# Substitutions in a minibinder against a Methanobrevibacter TfuA-like protein

The target was a TfuA-like core domain-containing protein from Methanobrevibacter, possibly a single domain of it. Its site consisted mostly of loops, with some helical residues, and was approached by a three-helix minibinder of 70 residues.

Target sequence: MVKIIIYGGLSLSFDESKEILDSHDDVEVIYERPIKRGDLGQALKQNPDIIGIIDGVFHQNSSVGHKEILNVIDRGITVVGSSSMGALRASELDTLGMKGIGYVYEQYATGKVASDDDVAVMLDSATLESLSEPLINMDYVFSNAVDENVITQKQRDELIQIAKSTFYPKRNYAQTLSESSLDGDTKSRLIDFIRTSKDIKKEDAKALLEYIVQLIE

Starting binder sequence: MSAFTEEQYDALEEIYNKLKKKAAENDFDDEEIIEEVKKEVSEYLKEHGMDSEEDKEILTEALLNLIFYA

Predicted complex (target, then binder):
């Protein structure tokens, strides 16, 4: 019996996570709320084979510790990170045995992103739905918009600067575009592009789960 | 999708930035940061003449969310 623990539920719902992981024989999957400091010590009591870290608490004294991750790795447990706290920790620990997956991890690992604010969102406390847009999602979408010739690099840089200067719980596409110097035709094309764009934190979470599927098959 | 009034967002930003500075200078545990949130919300509301218990509850819950969830 392979035992897997997944800390998440924000970047990708548990229902969607189960669609990817729960269809495998001789596998037990435990889905936990976003990871916080001390959780991995408790997780060891479950004797897991694989731990996936997607979401977590970012407050310094409550965030999952580097040493507790390394302790788990030293016990022979596979630890994989993506999307949010998992991506940040993987970027810091990938040379020490933690596996990083996805766009957000790559941005941290290559130094293109350095701030916790870049993945931060405002959440509805009752539903845990996102009420703001994380900067990393906006960066992904605007960079793709440059690649597709919807906007120029200079326009992308302006949009990112506006988003960065916005208090992150207020951050959204509508406000960012309204404060920009983009003309109406460009705004209209960009809005259409945004509507069909992927949520990269969500896609990274899916990629983490698919990687785990490869490990157990 | 507007979760708060502009006045509430202004309050959240000012209090959050204060709390972030305090947390950087202190090793607050969970209970201590919760008490700081309540303290800073109360001080802000008094200072700005916003004595509503509704505003106090809304701002406190929102700040705890901002601090503990990402």
């Amino acid at each position: 019996m392979v035992k897997i623990i997944i800390y998440g539920g924000l970047s990708l719902s548990f229902d969607e996570s189960k669609e990817i992981l729960d269809s495998h024989d001789d596998v037990e999957v435990i889905y936990e709320r976003p990871i916080k400091r001390g959780d991995l010590g408790q997780a060891l009591k479950q004797n897991p084979d694989i731990i996936g870290i997607i979401d977590g608490v970012f407050h310094q004294n409550s965030s999952v510790g580097h040493k507790e991750i390394l302790n788990v790795i030293d016990r022979g447990i596979t630890v994989v990170g993506s999307s949010s706290m998992g991506a940040l920790r993987a970027s810091e620990l990938d040379t020490l045995g933690m596996k990083g997956i996805g766009y957000v991890y790559e941005q941290y690992a290559t130094g293109k992103v350095a701030s916790d604010d870049d993945v931060a969102v405002m959440l509805d406390s009752a539903t845990l739905e996102s009420l703001s847009e994380p900067l990393i999602n906006m960066d992904y979408v605007f960079s793709n918009a440059v690649d597709e010739n919807v906007i120029t690099q200079k326009q992308r840089d302006e949009l990112i600067q506006i988003a960065k200067s916005t208090f992150y719980p207020k951050r959204n596409y509508a406000q960012t575009l309204s404060e920009s110097s983009l003309d109406g035709d460009t705004k209209s094309r960009l809005i259409d592009f945004i509507r069909t764009s992927k949520d990269i934190k969500k896609e990274d979470a899916k990629a983490l789960l698919e990687y785990i599927v490869q490990l157990i098959e | 999708m507007s979760a708060f009034t502009e006045e509430q967002y202004d309050a959240l930003e000012e209090i959050y930035n204060k709390l972030k500075k305090k947390a950087a200078e202190n090793d607050f545990d969970d209970e201590e940061i919760i008490e700081e949130v309540k303290k800073e919300v109360s001080e802000y509301l008094k200072e700005h003449g916003m004595d509503s218990e509704e505003d106090k509850e809304i701002l406190t819950e929102a700040l705890l969310n901002l601090i503990f969830y990402a």

In the starting model, binder helices 1 and 3 met a largely hydrophobic patch formed by target M122, F167, Y168 and P169, flanked by the charges of target D117 and K170. The binder's C-terminal end and the region leading into helix 2 faced the target loop from F58 to S62. All structures and changes in binding were computed predictions, and none was checked by experiment. Each trial was made from, and compared with, the best design so far, called the reference.

Trial 1. A23Q/I67F left the modelled interface about as good as before. Binder A23, in the loop after helix 1, had only grazed target H59, whereas the longer, polar Q23 formed a hydrogen bond with it. In helix 3, binder F67 touched H59 more lightly than I67 had. Binder D27 gained a backbone hydrogen bond to target N61, but binder K20 lost its salt bridge to target D117. Gains and losses may have cancelled, and neither substitution was kept.

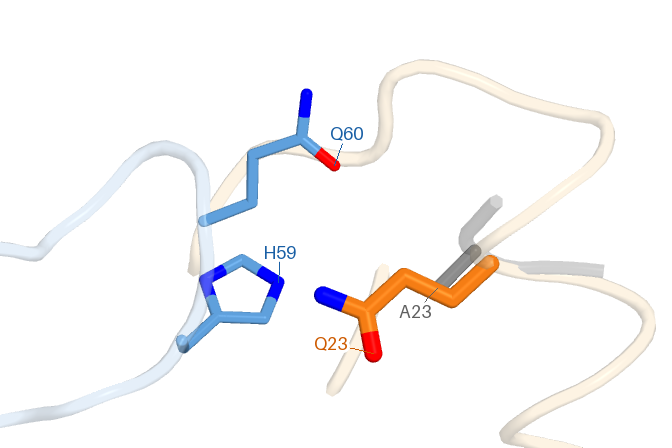
A23Q is shown with the old side chain in gray, the new one in orange, and target H59 and Q60 in blue. Dashes in these pictures mark polar contacts in a single prediction; the text follows the consensus of the predictions, so the two can differ.

Trial 2. F4W/Y16V was predicted to diminish binding. Binder F4, in the N-terminal loop, had rested against target M122, and Y16 in helix 1 against target F167 and Y168. The variant could not be placed reliably, so its contacts were unknown. Tryptophan may have been too bulky, or valine too short to reach the aromatic pair.

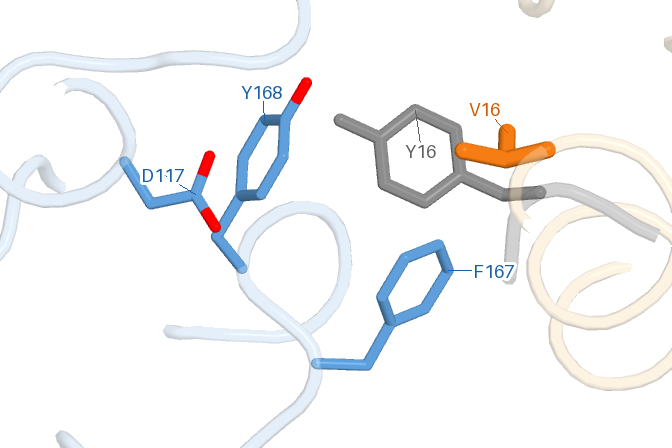
Y16V is shown beside target D117, F167 and Y168.

Trial 3. I33L made little difference to predicted binding. Binder I33 in helix 2 had no consistent target partner, while L33 lay against target H59. Binder F68 and Y69 also settled against target H59 and V57, respectively. The added contacts did not explain the neutral outcome, and isoleucine was retained.

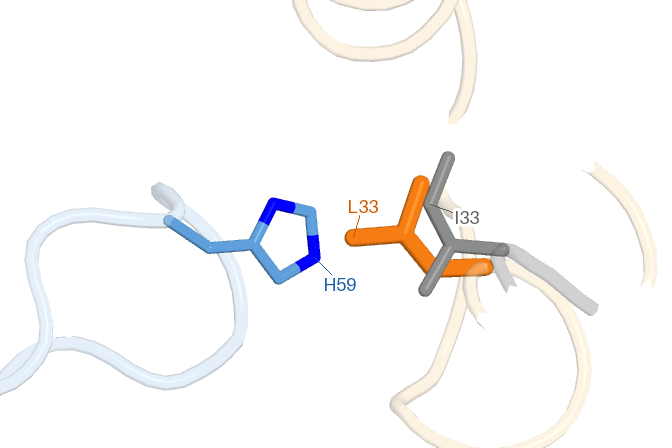
I33L is shown with target H59.

Trial 4. With E13D/D30Y, the modelled interface deteriorated. Binder E13 in helix 1 had lain against target F167, and D30 in helix 2 had hydrogen-bonded to target S62. No dependable arrangement emerged for the variant. Aspartate offers less chain to lay against a ring, and tyrosine replaced a small acid with a large neutral group, so either could have been responsible.

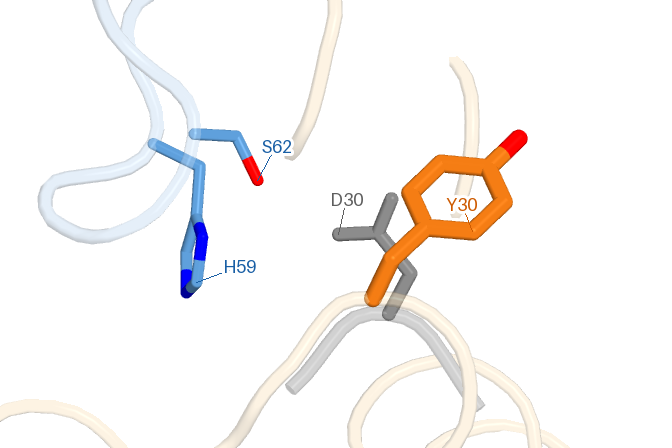
D30Y is shown near target H59 and S62.

Trial 5. F4I/D27T gave a poorer predicted binder. Of these binder loop residues, F4 had covered target M122 and D27 had only brushed target N61. The variant's position on the target was uncertain. Aromatic rings associate favorably with methionine, making the loss of F4 a plausible cause, although D27T could not be excluded.

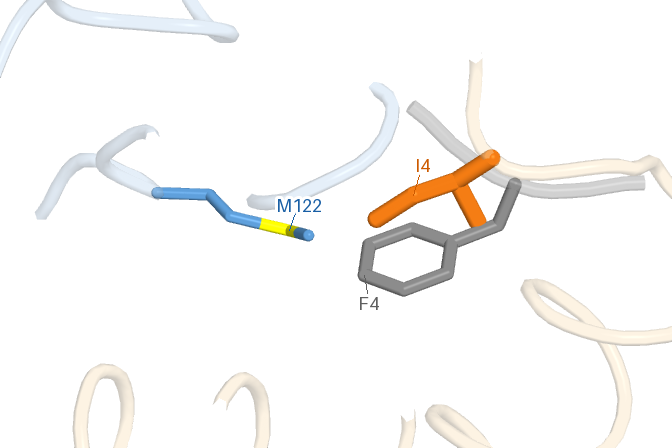
F4I is shown with target M122.

Trial 6. A70Q produced a comparable predicted binder. The binder's terminal A70 had sat against target F58. Q70 preserved that contact, reached target A120 and added a backbone hydrogen bond to target K201. The cost of burying a polar amide may have offset these additions, and the reference stayed unchanged.

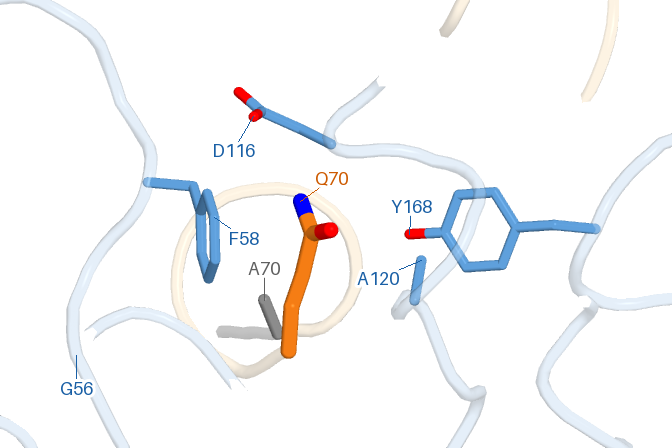
A70Q is shown among target G56, F58, D116, A120 and Y168.

Trial 7. F4I/K20R was predicted to diminish binding. In the reference, binder F4 contacted target M122, and K20 in helix 1 formed a salt bridge with target D117. The variant yielded no trustworthy complex. Because arginine preserves the positive charge and F4I had also appeared in trial 5, loss of the ring was the simpler explanation, though neither trial isolated it.

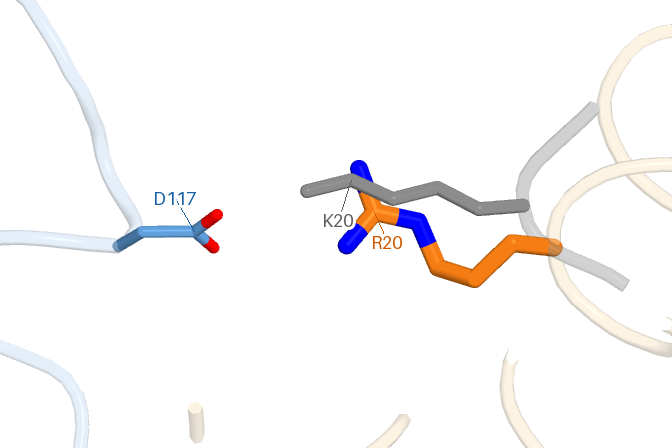
K20R is shown with target D117.

Trial 8. After Y9E/L12Y, both in helix 1, the modelled interface deteriorated. Binder Y9 had lain across target P169 and K170, and binder L12 against target F167. New contacts could not be assigned with confidence. Glutamate might in principle pair with K170, but it lacks a flat face to cover proline, and tyrosine at position 12 may have crowded F167.

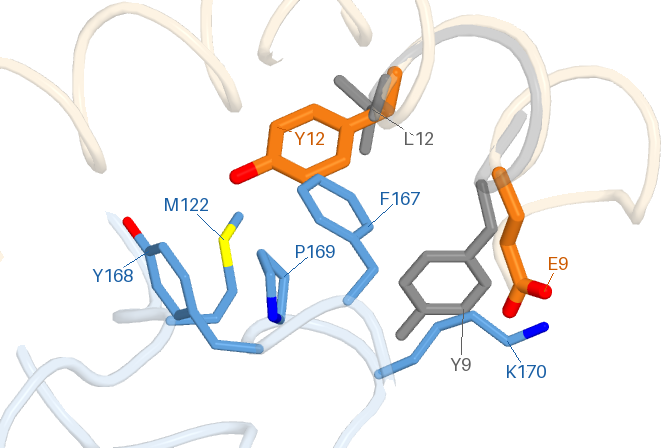
Y9E/L12Y is laid onto the earlier design's pose, with target M122, F167, Y168, P169 and K170.

Trial 9. The helix 3 variant L66F/F68Q was a poorer predicted binder. Binder L66 had nestled among target M122, Y168 and P169, with a backbone hydrogen bond to Y168, while binder F68 had skimmed target V57, H59 and S62. The variant's placement was unresolved. A rigid ring may have fitted badly at position 66, or glutamine may have removed useful hydrophobic surface at 68.

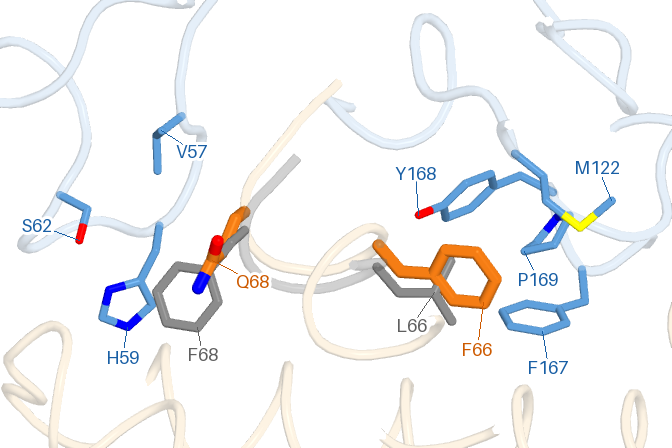
L66F/F68Q is shown with target V57, H59, S62, M122, F167, Y168 and P169.

Trial 10. D27P/E40D left predicted binding essentially unchanged. Binder loop position 27 made only glancing contact with target N61 as either aspartate or proline, and position 40 in helix 2 had no persistent target contact in either form. These peripheral roles were consistent with the outcome, and the pair was not carried forward.

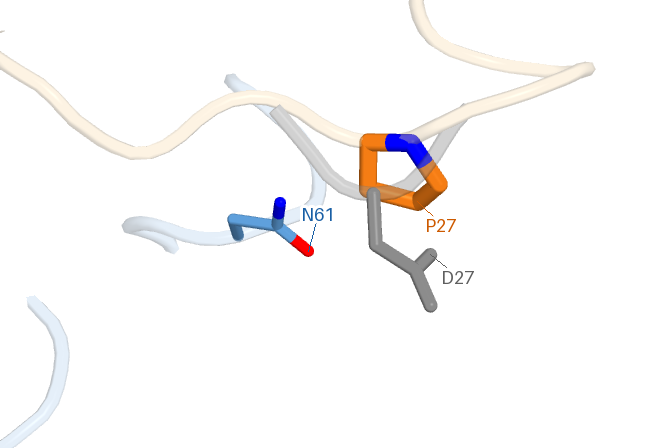
D27P is shown beside target N61.

Trial 11. E13P/A70Q was predicted to diminish binding. Binder E13 and A70 had contacted target F167 and F58, respectively, and the variant had no well-defined bound position. Since A70Q alone had been neutral, E13P was the likely cause. Proline lacks the backbone amide hydrogen that a helix needs and may have distorted helix 1.

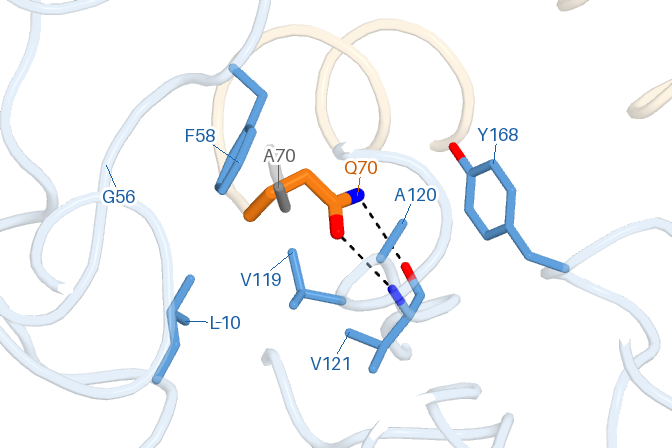
A70Q is shown with target L10, G56, F58, V119, A120, V121 and Y168.

Trial 12. With I67F/A70Q, the modelled interface improved, and the variant became the reference. Binder I67 had pressed against target H59, whereas F67 lightly touched target V57 and H59. Binder Q70 kept alanine's contact with target F58 and added a hydrogen bond to target Y168. Elsewhere, binder D27 gained a hydrogen bond to target Q60 and a backbone hydrogen bond to target N61, and binder D30 formed a salt bridge with target K36. Both substitutions had appeared separately in neutral trials, so the benefit may have depended on their combination.

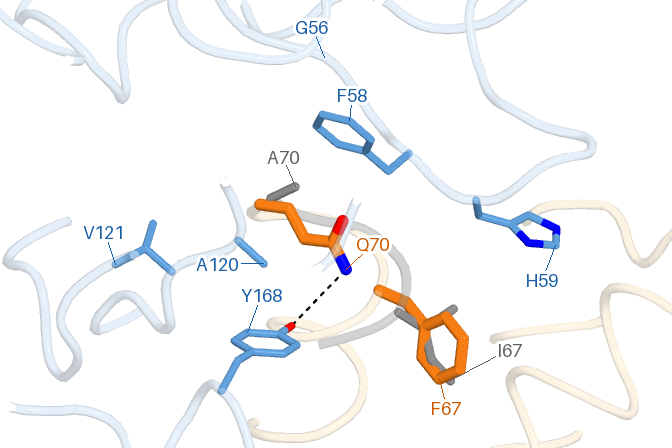
I67F/A70Q is shown with target G56, F58, H59, A120, V121 and Y168.

Trial 13. Y9K gave a far poorer predicted binder. The binder tyrosine had covered target P169 and K170, and the lysine variant could not be positioned with any certainty. This single substitution, in line with trial 8, suggested that a charged chain could not replace the ring. Repulsion from target K170 may have added to the penalty.

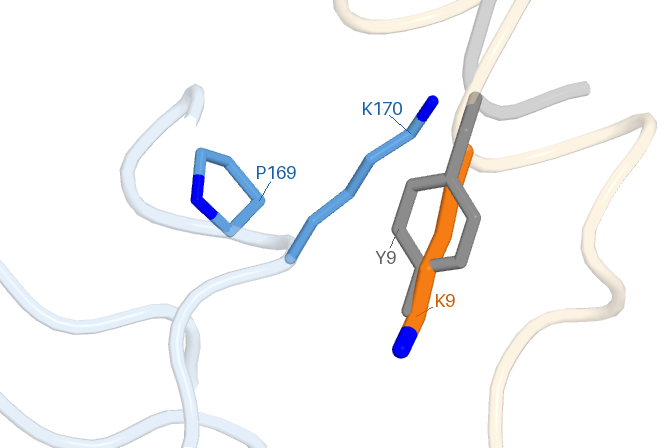
Y9K is shown beside target P169 and K170.

Trial 14. A23P was predicted to boost binding and was carried forward. Binder A23 had grazed target H59, and P23 was just as loosely associated with target N61, but the surrounding contacts shifted. Binder Y16 gained a hydrogen bond to target D117, binder L19 a backbone hydrogen bond to target Q60, and binder K20 a salt bridge to target D116. Binder D27 lost its hydrogen bonds to target Q60 and N61, and binder F28 its backbone bond to N61. Proline restricts the backbone and probably acted by reshaping the turn after helix 1.

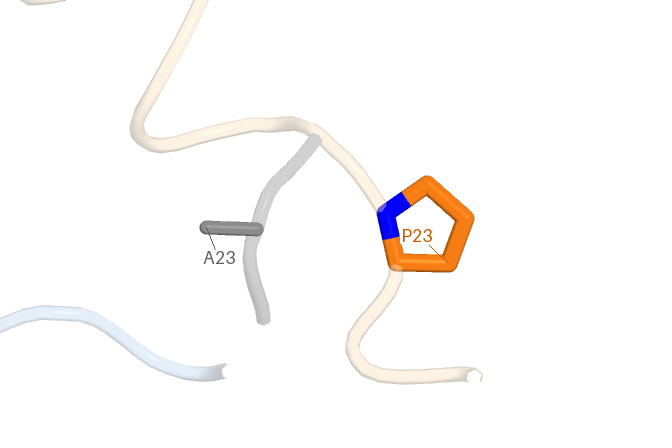
A23P is shown with the old binder laid onto the new pose and no target residue near enough to draw.

Trial 15. On substitution F67M, the modelled interface deteriorated sharply. Binder F67 had by now come to rest against target H59, with a main-chain hydrogen bond to target F58. M67 retained only the H59 contact. Links from binder L19, K20 and D27 to target Q60, D116 and R37, respectively, also disappeared. The ring may have held the binder in an orientation that flexible methionine could not maintain.

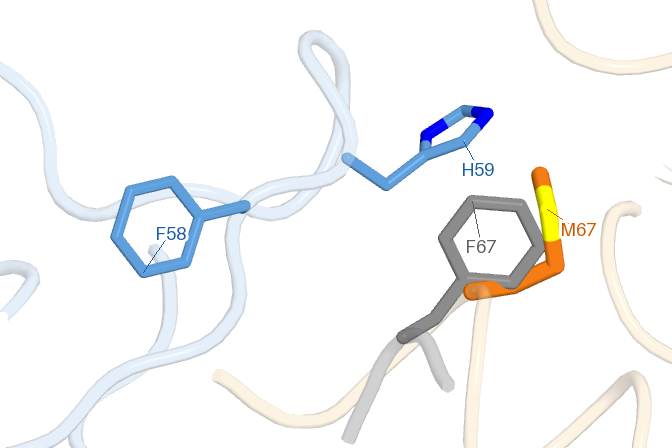
F67M is shown with target F58 and H59.

Trial 16. Y9F/I33Q was predicted to diminish binding greatly. Binder F9 covered target P169 and K170 as tyrosine had, and binder Q33 kept the contact that I33 now made with target H59 while adding a hydrogen bond to it. These local contacts did not explain the decline. Farther away, binder L19 and N26 lost backbone hydrogen bonds to target Q60 and N61, and binder D27 parted from target R37. A polar residue at position 33 may have unsettled this region, but the missing tyrosine hydroxyl could also have mattered.

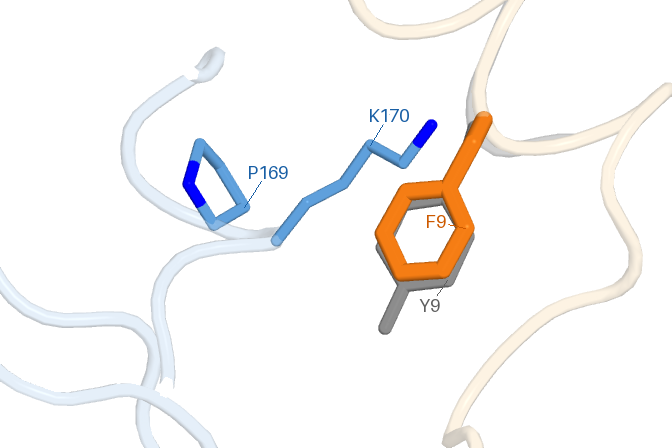
Y9F is shown beside target P169 and K170.

Trial 17. N26S/L66M yielded a better predicted binder and became the reference. In the binder loop, S26 preserved the backbone hydrogen bond that N26 had made to target N61. Binder M66 kept leucine's contacts with target M122, Y168 and P169 and extended to F167, although the backbone hydrogen bond to Y168 was lost, as was the contact of binder Y69 with target S125. Unbranched methionine may have followed this patch more closely than leucine or the phenylalanine of trial 9, but its effect was not separated from that of N26S.

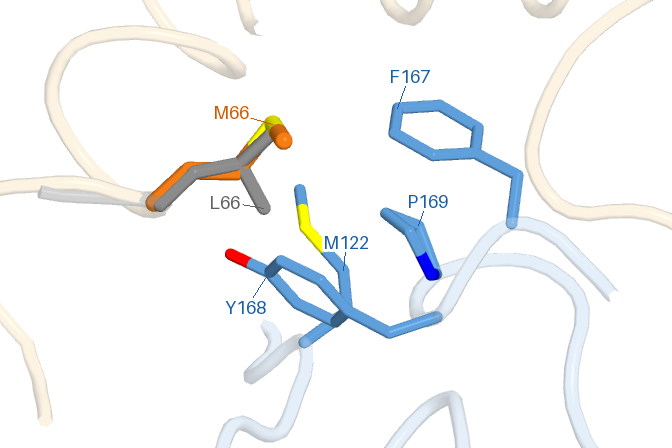
L66M is shown among target M122, F167, Y168 and P169.

Trial 18. E7K/N65V improved the modelled interface, and both substitutions were kept. Binder position 7 in helix 1 had no stable target contact before or after. In helix 3, N65 had only skimmed target M122, L123 and S125, whereas V65 sat firmly against them, and binder A3 gained contact with target L131. Valine plausibly suited this mostly nonpolar surface better than an amide, though the charge reversal at position 7 may also have contributed.

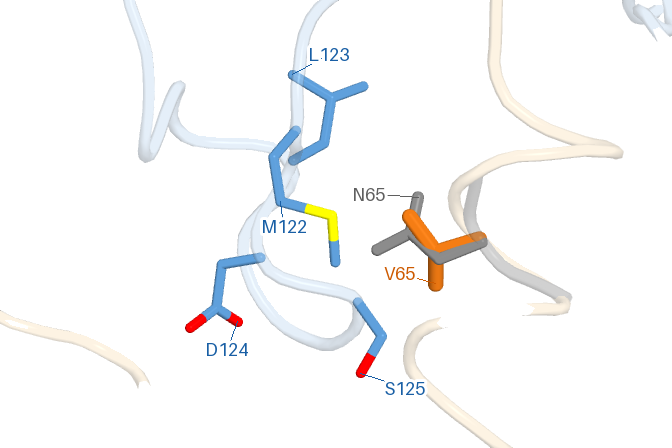
N65V is shown with target M122, L123, D124 and S125.

The best design was that of trial 18, which carried E7K/A23P/N26S/N65V/L66M/I67F/A70Q. It was a far better predicted binder than the starting design, and its interface was modelled with confidence.

Final binder sequence: MSAFTEKQYDALEEIYNKLKKKPAESDFDDEEIIEEVKKEVSEYLKEHGMDSEEDKEILTEALLVMFFYQ

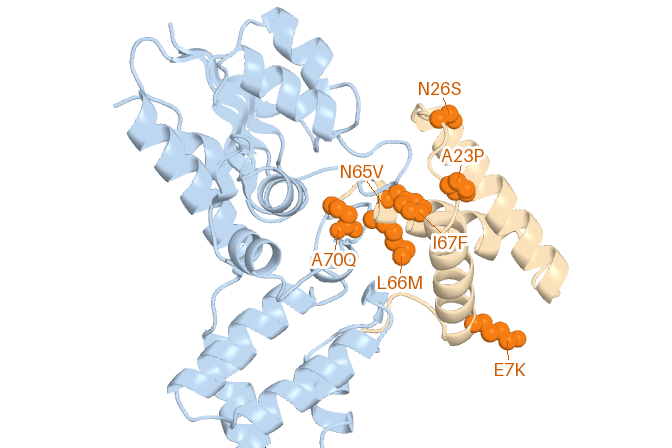
The whole final complex is shown with the target in pale blue, the binder in pale orange, and side chains that differ from the start as orange spheres.

Overall, the predictions favored close hydrophobic coverage of target M122 and F167 to P169. The binder supplied this through aromatic residues at positions 4, 9 and 16, leucine at 12, a compact nonpolar residue at 65 and a flexible one at 66, although most of these were changed only in pairs. At target F58 and H59, they favored binder F67 together with Q70, which also hydrogen-bonded to target Y168, and an aliphatic residue at binder position 33.

Around this core, the favored design had proline at binder position 23, with nearby backbone hydrogen bonds to target Q60 and N61. Complementary charges lined the edge: binder E6, D27 and D30 paired with target K170, R37 and K36, respectively, and binder K20 with target D116 and D117. The predictions most clearly disfavored lysine at binder position 9 and methionine at 67. Paired substitutions also argued, less directly, against replacing F4, shortening Y16, placing proline within helix 1, or introducing a polar residue at 33 or a ring at 30 or 66.